A two-helix minibinder against a Treponema CheW-like protein

The target was a CheW-like domain-containing protein from Treponema, possibly just one domain of it: MPQPDRFISIAYQQIDFLIPNDCVASSVGVKDLDMKQIQGKESGIYDFDEVASVFMQSPHESEIKTMIVLKSEDTENPLNHISIITTQECKVCTIPLSELSLFSDFYAEQFKKFGVLACGFKDEKLRILLDVYKTIHYMTDNELEEL

The starting binder had 66 residues: MSPTLKFLIKKLEALFPEFRRVFKRLKRAKDGEEAEELRKELRKLAKQIIDVFREIIDEYDKEEKR

Here is the predicted structure of the unmutated complex.
């Protein structure tokens, strides 16, 4: 991770998920009308709240507010990327890496497969830095195996 | 690494596959009653995950103070 003190933060009450800003192509606010466009273009768009909202105390019944478009992992195929949608507002934030480097030496295998890159705990809030591609693959690969 | 920290990491390792398994069952749930029970179980697992992370960080902080 070169020099990013910058992250996209998605807050879920007890936990903030962080995405390295360098991994994000764009983040776009989504209005009610945009929901029909999202539903019509389902390939590569994942509802992050399906995984993350269970970390909140109350149900997520708000409308989708944000789409985060990730950069492709393959520079030869820049259109082969994923996006996530969430009901939460997303913020660019700056967090010193010293606050996030607690576990670099003892990653567990399931951690790594889920995409946890680092985590920290401050002010009663857990922060987890994610490689979202790994998170989505970990949570959805069963659908591929059934084919 | 301390024995306590090794135990906590193993505990966390076991929770992620369970979380994934329940999540996948929820995606296949037939009706609202089944889905609601699976979502409740998923929230319970999410709380356990948070709690173990907190314990790991607390244990790590104790080691650092020495």
């Amino acid at each position: 991770m070169p020099q990013p003190d910058r992250f996209i933060s998605i807050a879920y009450q007890q936990i903030d998920f962080l995405i390295p800003n360098d991994c994000v192509a764009s983040s776009v606010g989504v209005k009610d009308l945009d929901m029909k466009q999202i539903q019509g273009k389902e390939s590569g768009i994942y509802d992050f709240d399906e995984v993350a909202s269970v970390f909140m105390q109350s149900p997520h019944e708000s409308e989708i507010k944000t789409m985060i478009v990730l950069k492709s992992e393959d520079t030869e195929n820049p259109l082969n990327h994923i996006s996530i949608i969430t009901t939460q507002e997303c913020k660019v934030c700056t967090i010193p890496l010293s606050e996030l480097s607690l576990f670099s030496d003892f990653y567990a295998e399931q951690f790594k497969k889920f995409g946890v890159l680092a985590c920290g705990f401050k002010d009663e809030k857990l922060r987890i830095l994610l490689d979202v591609y790994k998170t989505i693959h970990y949570m959805t690969d069963n659908e591929l195996e059934e084919l | 690494m301390s024995p306590t920290l090794k135990f906590l990491i193993k505990k966390l390792e076991a929770l992620f596959p369970e979380f994934r398994r329940v999540f996948k069952r929820l995606k296949r749930a037939k009706d609202g009653e089944e889905a609601e029970e699976l979502r409740k179980e998923l929230r319970k697992l999410a709380k356990q995950i948070i709690d173990v992370f907190r314990e790991i960080i607390d244990e790590y902080d104790k080691e650092e103070k020495r």

The site was largely hydrophobic. Target helices supplied Val54, Phe55, Phe111, Phe114, Tyr138 and Met139, while strands supplied Cys119, Phe121, Leu126 and Ile128, and a loop added Phe103. The binder laid two helices across this surface. All structures and binding effects here were computed, not measured, and may be mistaken.

Each mutant was compared with the best design up to that point, the parent sequence. Mutated residues always belong to the binder, and the partners they touch belong to the target.

The first mutant changed Glu13 to Asp and Arg43 to Asp. Glu13 had hydrogen-bonded to the backbone of target Glu109 and Gln110, and Arg43 had rested against target Val54. This was a poorer predicted binder. Asp13 kept the hydrogen bonds but stopped packing against Gln110, while Asp43 left Val54 for target Gln57 and Ser58. The shorter side chains probably covered the site less well.

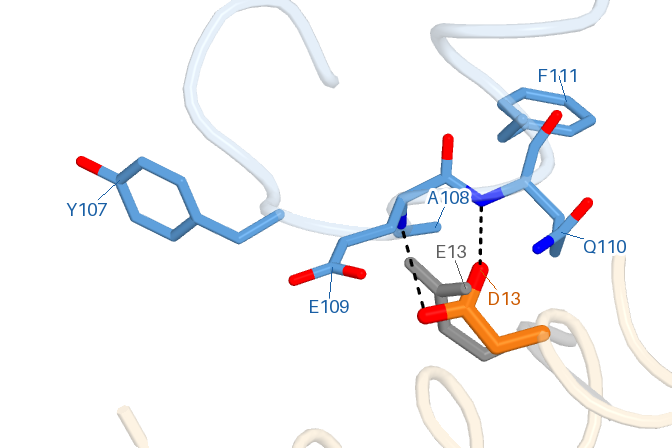
Glu13 to Asp beside target Ala108, Glu109 and Gln110, with the old side chain gray, the new one orange and the target blue. Only one of the repeated predictions is pictured each time, with dashes for its possible hydrogen bonds; the text follows the consensus of the predictions, so the two can differ.

From the same parent, Glu13 went to Met and Arg20 to Met. Like Glu13, Arg20 had bonded to target backbone, at Tyr138, and it also lay against Met139. The mutant was predicted to bind more weakly. Met13 reached target Phe114 and Met20 kept its packing, but neither side chain could make the old hydrogen bonds, which may have outweighed the gain.

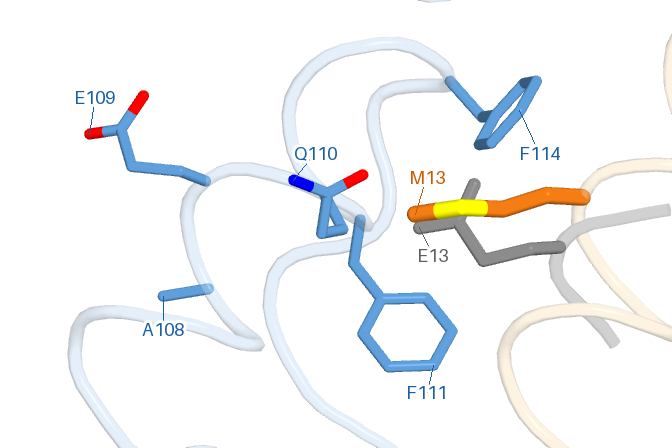
Glu13 to Met near target Gln110 and Phe114.

Next came Met1 to Pro and Ile9 to Val. Both old residues had touched target Phe106, and Ile9 also met Ala108. The result was a better predicted binder and became the parent sequence. Pro1 and Val9 still touched Phe106, and binder Ile49 gained target Phe55. These small shifts did not clearly explain the improvement.

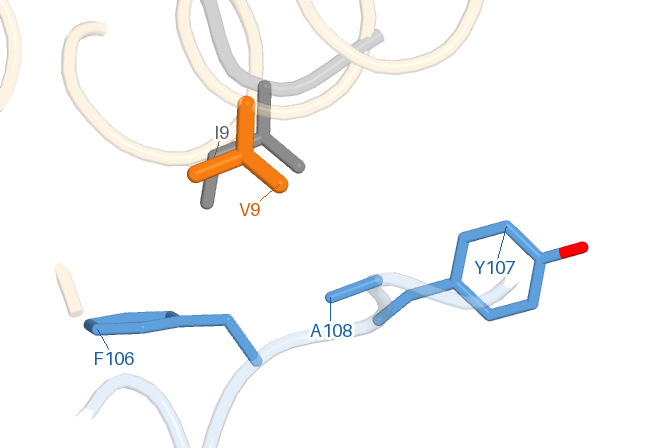
Ile9 to Val near target Phe106, Tyr107 and Ala108.

Three aromatics then changed together: Phe16 to Tyr, Phe53 to Leu and Tyr60 to Thr. Phe16 had sat against target Phe111 and Phe114, Phe53 among Phe111, Cys119, Leu126 and Ile128, and Tyr60 by Ser101 and Phe106. Predicted binding was far weaker, and no reliable complex emerged. Adding a hydroxyl in greasy surroundings while removing two rings could have undermined the fit.

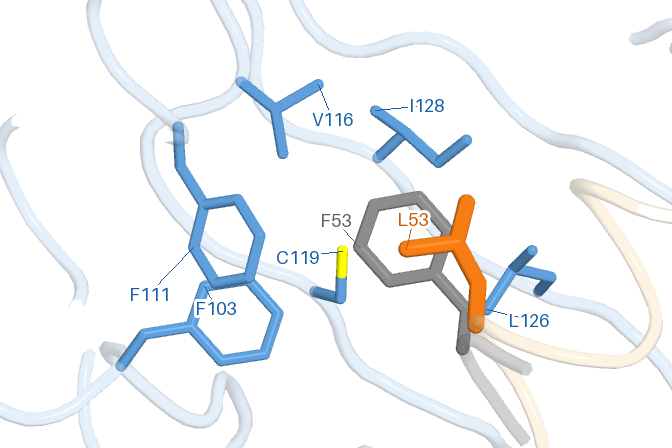
Phe53 to Leu among target Phe111, Cys119, Leu126 and Ile128.

Another mutant combined Glu13 to Leu, Arg54 to Ile and Tyr60 to Gln. Glu13 had been bonding to the target backbone from Glu109 to Phe111, Arg54 lay against Phe121, and Tyr60 against Ser101 and Phe106. It was predicted to bind more tightly, and all three mutations were carried forward. Leu13 nestled against Gln110, Phe111 and Phe114, Ile54 kept Phe121, and Gln60 only grazed the Ser101 loop. Hydrophobic packing plausibly repaid the lost hydrogen bonds. The earlier Met13 had missed Phe111, though it also came with a different companion mutation.

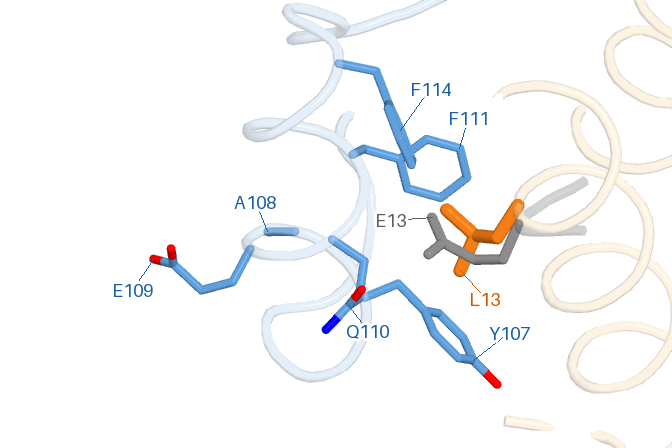
Glu13 to Leu beside target Gln110, Phe111 and Phe114.

On this new parent, Phe16 became Leu, Lys27 became Arg and Arg43 became Val. Phe16 had contacted target Phe111 and Phe114, Lys27 formed a salt bridge with Glu50, and Arg43 touched Val54. This made a poorer predicted binder. All three replacements kept those partners, but binder Phe19 and Ile49 lost target Phe55. Perhaps leucine filled the space between aromatic rings less fully than phenylalanine.

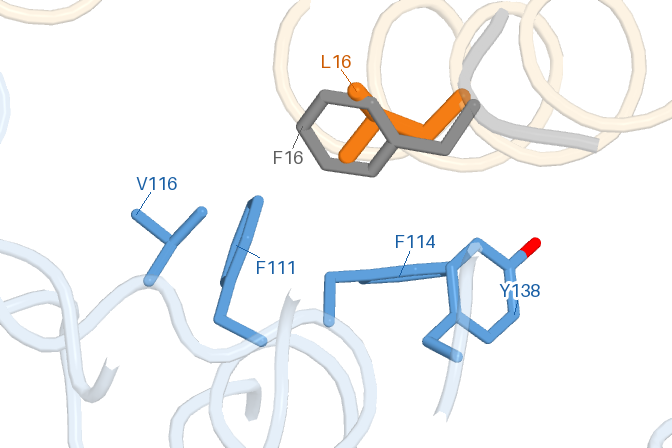
Phe16 to Leu beside target Phe111 and Phe114.

The following mutations were Leu12 to Arg, Leu42 to Gly and Phe53 to Trp. Leu12 had leaned on target Phe111, Leu42 on Val54, and Phe53 on Val116, Cys119, Leu126 and Ile128. The mutant was a far poorer predicted binder, with no trustworthy placement on the target. Likely liabilities included a charge against Phe111 and a glycine that removed packing and could loosen the helix.

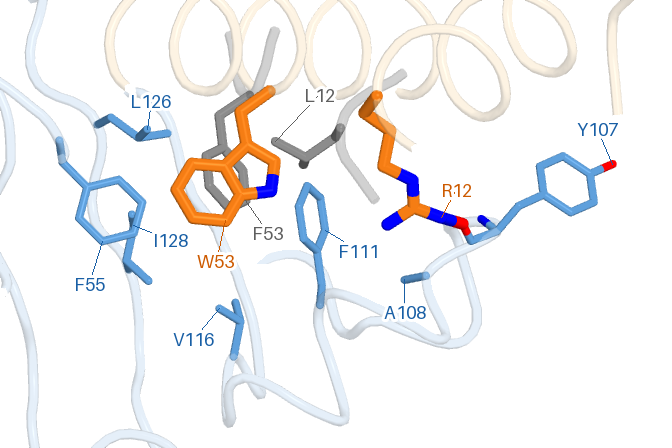
Phe53 to Trp and Leu12 to Arg, with target Phe111, Val116, Leu126 and Ile128.

Leu13 to Arg was then joined by Phe16 to Leu and Ile54 to Lys. Leu13 and Phe16 had shared target Phe111 and Phe114, while Ile54 touched Phe121. This mutant was predicted to bind far more weakly. Arg13 hydrogen-bonded to Gln110 but abandoned both rings, whereas Leu16 and Lys54 kept their partners. The loss was greater than in the previous Leu16 mutant, suggesting that charges suited this aromatic surface badly.

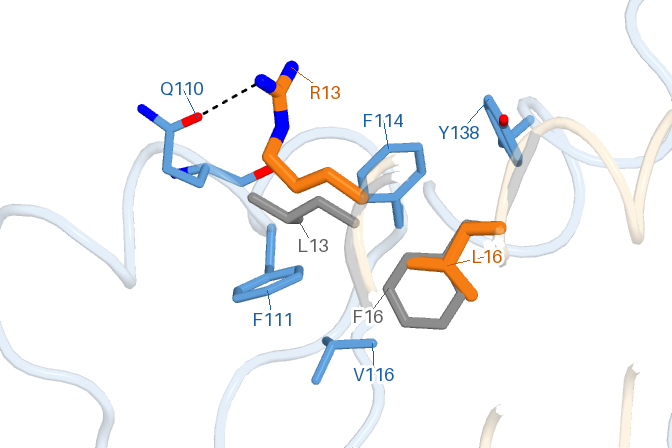
Phe16 to Leu and Leu13 to Arg near target Gln110, Phe111 and Phe114.

Then came Lys24 to Ser, Leu42 to Trp and Phe53 to Trp. Lys24 had bonded to the backbone of target Asp141 and paired with Glu145, Leu42 had touched Val54, and Phe53 had filled the pocket by Leu126. The prediction was for weaker binding. Ser24 bonded to Asn142, Trp42 added Val51 and Trp53 added Phe103, yet binder Ile49 and Ile50 each lost contact with a target partner. The bulky rings may have displaced their neighbours. Still, Trp53 could be accommodated, so it probably did not explain the earlier collapse alone.

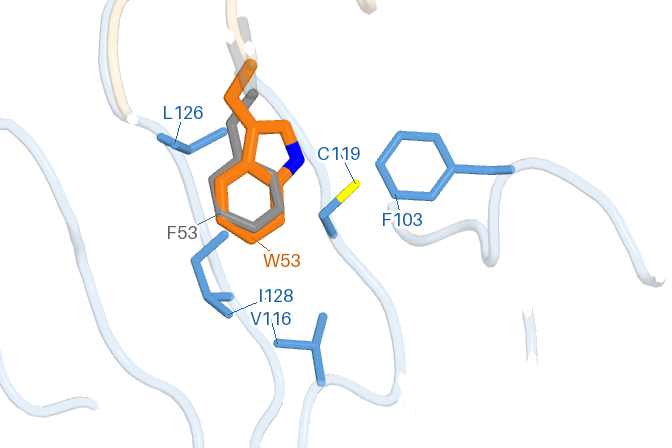
Phe53 to Trp among target Phe103, Val116, Cys119, Leu126 and Ile128.

A further mutant carried Pro1 to Leu, Phe19 to Ser and Phe53 to Tyr. Pro1 had touched target Tyr107, Phe19 had spanned Val54, Phe55 and Met139, and Phe53 had occupied its usual pocket. It was a far poorer predicted binder and could not be placed with confidence. Serine presumably left a hydrophobic patch uncovered, while tyrosine brought a hydroxyl into a nonpolar hollow.

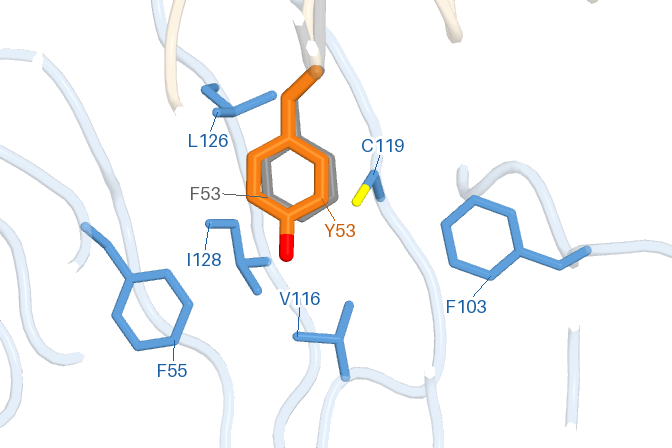
Phe53 to Tyr among target Val116, Cys119, Leu126 and Ile128.

The next set was Lys24 to Leu, Ile56 to Gly and Glu59 to Gln. Lys24 had held target Asp141 and Glu145, Ile56 had only brushed Phe103, and Glu59 had no consistent partner. This one was predicted to bind more tightly and became the parent sequence. Leu24 settled against Asn142, while Gly56 and Gln59 contributed little directly. Elsewhere, binder Val9 and Leu12 gained target Phe103, and binder Pro17 gained Phe114. Removing the side chain at 56 may have let Phe103 come closer, but no mutant tested that separately.

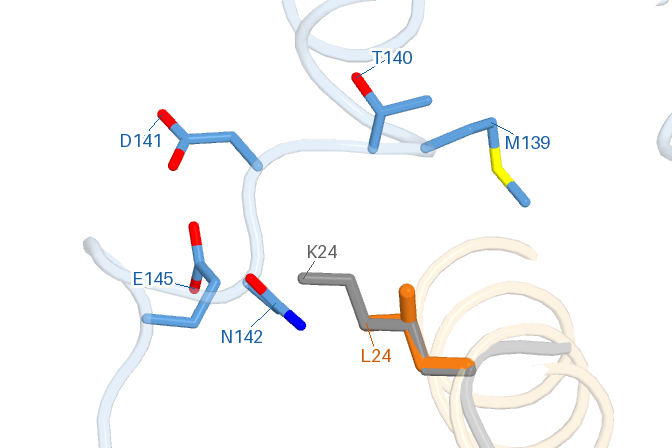
Lys24 to Leu near target Asp141, Asn142 and Glu145.

That parent then received Phe19 to Arg, Arg43 to Leu and Ala46 to Ser. Phe19 had covered target Val54, Phe55 and Met139, Arg43 had skimmed Val54, and Ala46 had sat against Val54 and Phe55. Binding was predicted to be far weaker. Arg19 bonded to the backbone of Val51 but lost Phe55 and Met139, while Leu43 and Ser46 both lay against Val54. As with Ser19, a polar residue seemed a poor substitute for the ring.

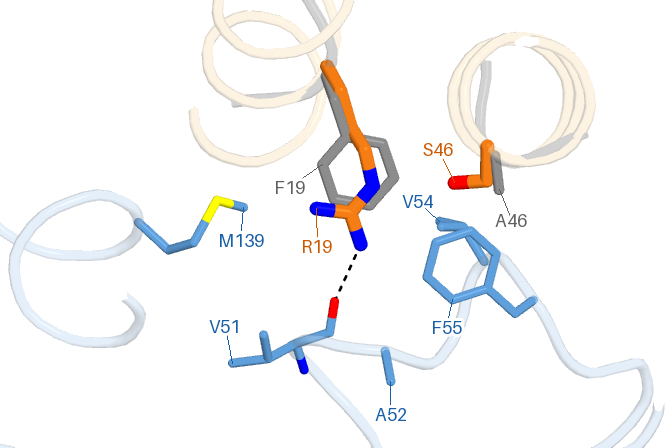
Phe19 to Arg and Ala46 to Ser near target Val51, Val54, Phe55 and Met139.

Lys6 to Trp, Phe53 to Met and Gln60 to Phe followed. Lys6 had been at the fringe of target Tyr107, and Phe53 had touched Phe103, Phe111, Cys119, Leu126 and Ile128. Gln60 by now hydrogen-bonded to Ser101 and the backbone of Phe103. The mutant was a poorer predicted binder. Trp6 gained Phe106, Tyr107 and Gln110, but Met53 kept only Leu126 and Ile128, and Phe60 made no hydrogen bonds. Extra packing at the edge apparently could not offset those losses.

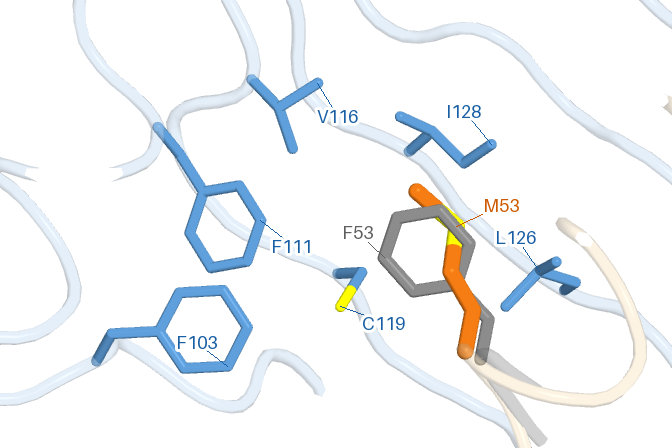
Phe53 to Met among target Phe103, Phe111, Leu126 and Ile128.

Another combination was Val9 to Lys, Arg20 to Leu and Leu42 to Met. Val9 had lain among target Phe103, Tyr107 and Phe111, Arg20 had bonded to the backbone of Tyr138 and Asp141, and Leu42 had touched Val54. It was predicted to bind far more weakly, with no dependable binding arrangement. A charge among aromatic rings and the removal of Arg20's hydrogen bonds were both plausible causes.

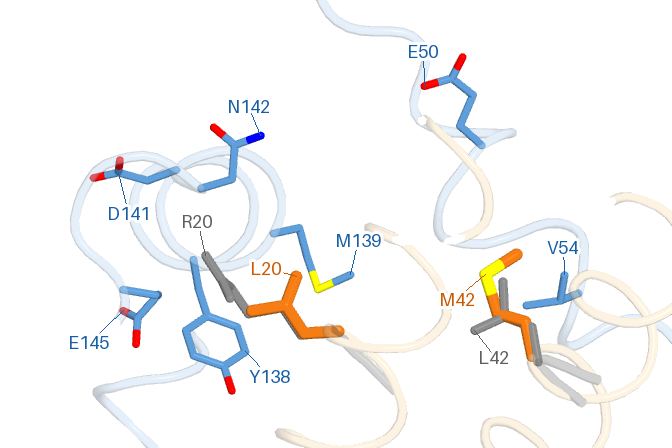
Arg20 to Leu and Leu42 to Met, overlaid on the parent's pose, with target Val54, Tyr138, Met139 and Asp141.

Next, Lys6 went to Arg, Leu13 to Gln and Ile54 to Leu. Lys6 had lightly touched target Tyr107, Leu13 had met Gln110, Phe111 and Phe114, and Ile54 had bridged Phe121 and Leu126. Here was a far poorer predicted binder. Gln13 hydrogen-bonded to Gln110 but left the rings, Leu54 lost Leu126, and the binder shifted position. As with Arg13, a polar bond seemed unable to replace leucine's packing.

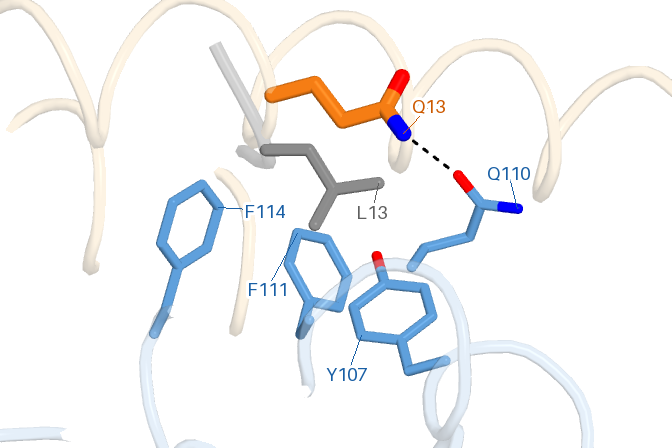
Leu13 to Gln beside target Gln110, Phe111 and Phe114.

Leu13 to Trp came with Ile57 to His and Gln60 to Ser. Leu13 had the same partners as before, Ile57 had touched target Phe103, Cys119, Gly120 and Phe121, and Gln60 had held the Ser101 loop. The mutant was predicted to bind more weakly. Trp13 traded Phe111 for Lys113, His57 touched only Leu102 and Phe121, and Ser60 lost steady contact. Shape and reach probably mattered, since even a large hydrophobic residue at 13 missed Phe111.

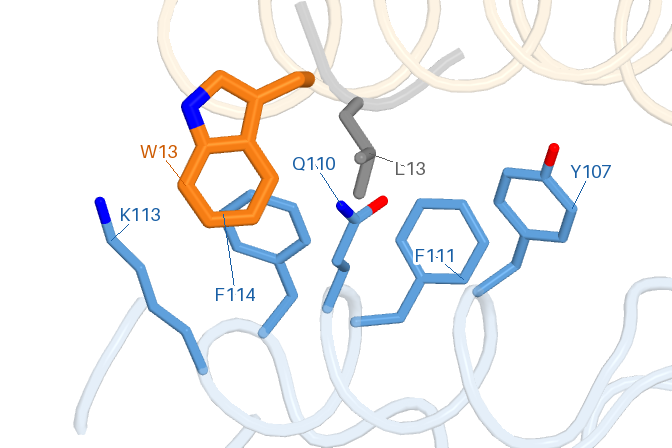
Leu13 to Trp near target Gln110, Phe111, Lys113 and Phe114.

Then Lys6 changed to Glu, Phe16 to Arg and Gln60 to Ala. Lys6 had been just within reach of target Tyr107, Phe16 had rested on Phe111 and Phe114, and Gln60 had bonded to Ser101 and Phe103. This was a poorer predicted binder. Residue 6 gained a backbone hydrogen bond with Tyr107, and Arg16 bonded to the backbone of Lys113 and Phe114. However, both Arg16 and binder Leu13 lost Phe111, and Ala60 kept only packing against Phe103. The new bonds evidently did not make up the difference.

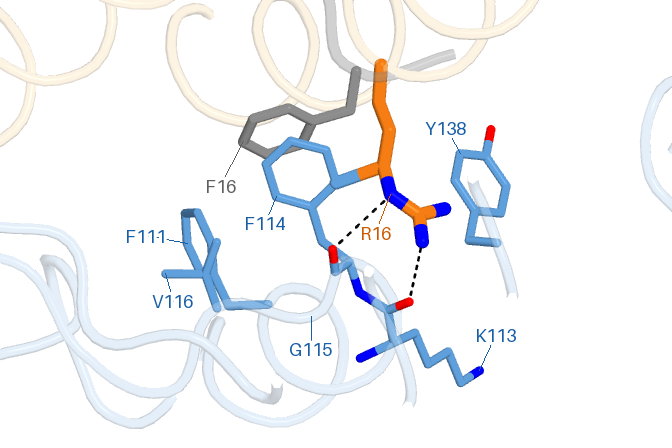
Phe16 to Arg near target Phe111, Lys113, Phe114 and Tyr138.

The best design overall carried Pro1, Val9, Leu13, Leu24, Ile54, Gly56, Gln59 and Gln60. It was a far better predicted binder than the start, with a confidently modelled interface.

Its sequence was: PSPTLKFLVKKLLALFPEFRRVFLRLKRAKDGEEAEELRKELRKLAKQIIDVFIEGIDQQDKEEKR

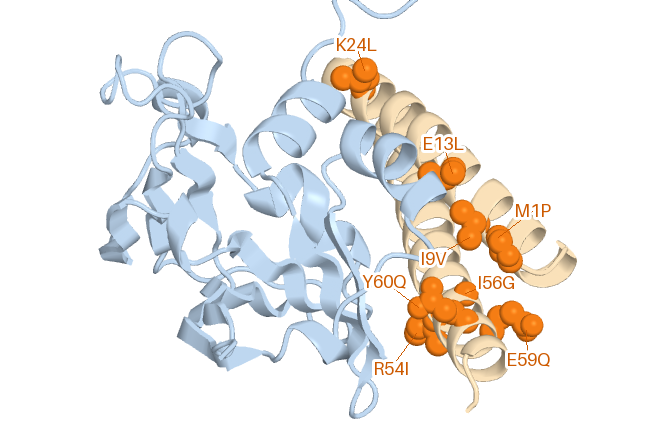
The final complex, with the target pale blue, the binder pale orange and side chains that differ from the start as orange spheres.

Because mutations always came in groups, the preference at any one position remained an inference. Taken together, the predictions favored a continuous hydrophobic face. On the binder's first helix, Val9, Leu12, Leu13 and Phe16 covered target Phe103, Phe111 and Phe114, while Phe19 covered target Val54, Phe55 and Met139. On the second, Phe53 filled the pocket by target Leu126 and Ile128, with Ile54 and Ile57 against target Phe121.

Around that face, the predictions favored long polar side chains that could reach specific partners: binder Arg20 for the backbone of target Tyr138 and Asp141, and binder Gln60 for the target's Ser101 loop. Binder Lys27 paired with target Glu50 in the best design, whereas the salt bridge at 24 appeared dispensable. They argued against putting charged or polar residues into the hydrophobic face, replacing the phenylalanines at 16, 19 or 53, and adding bulk or hydrogen bonds at the expense of close packing against the target's aromatic rings.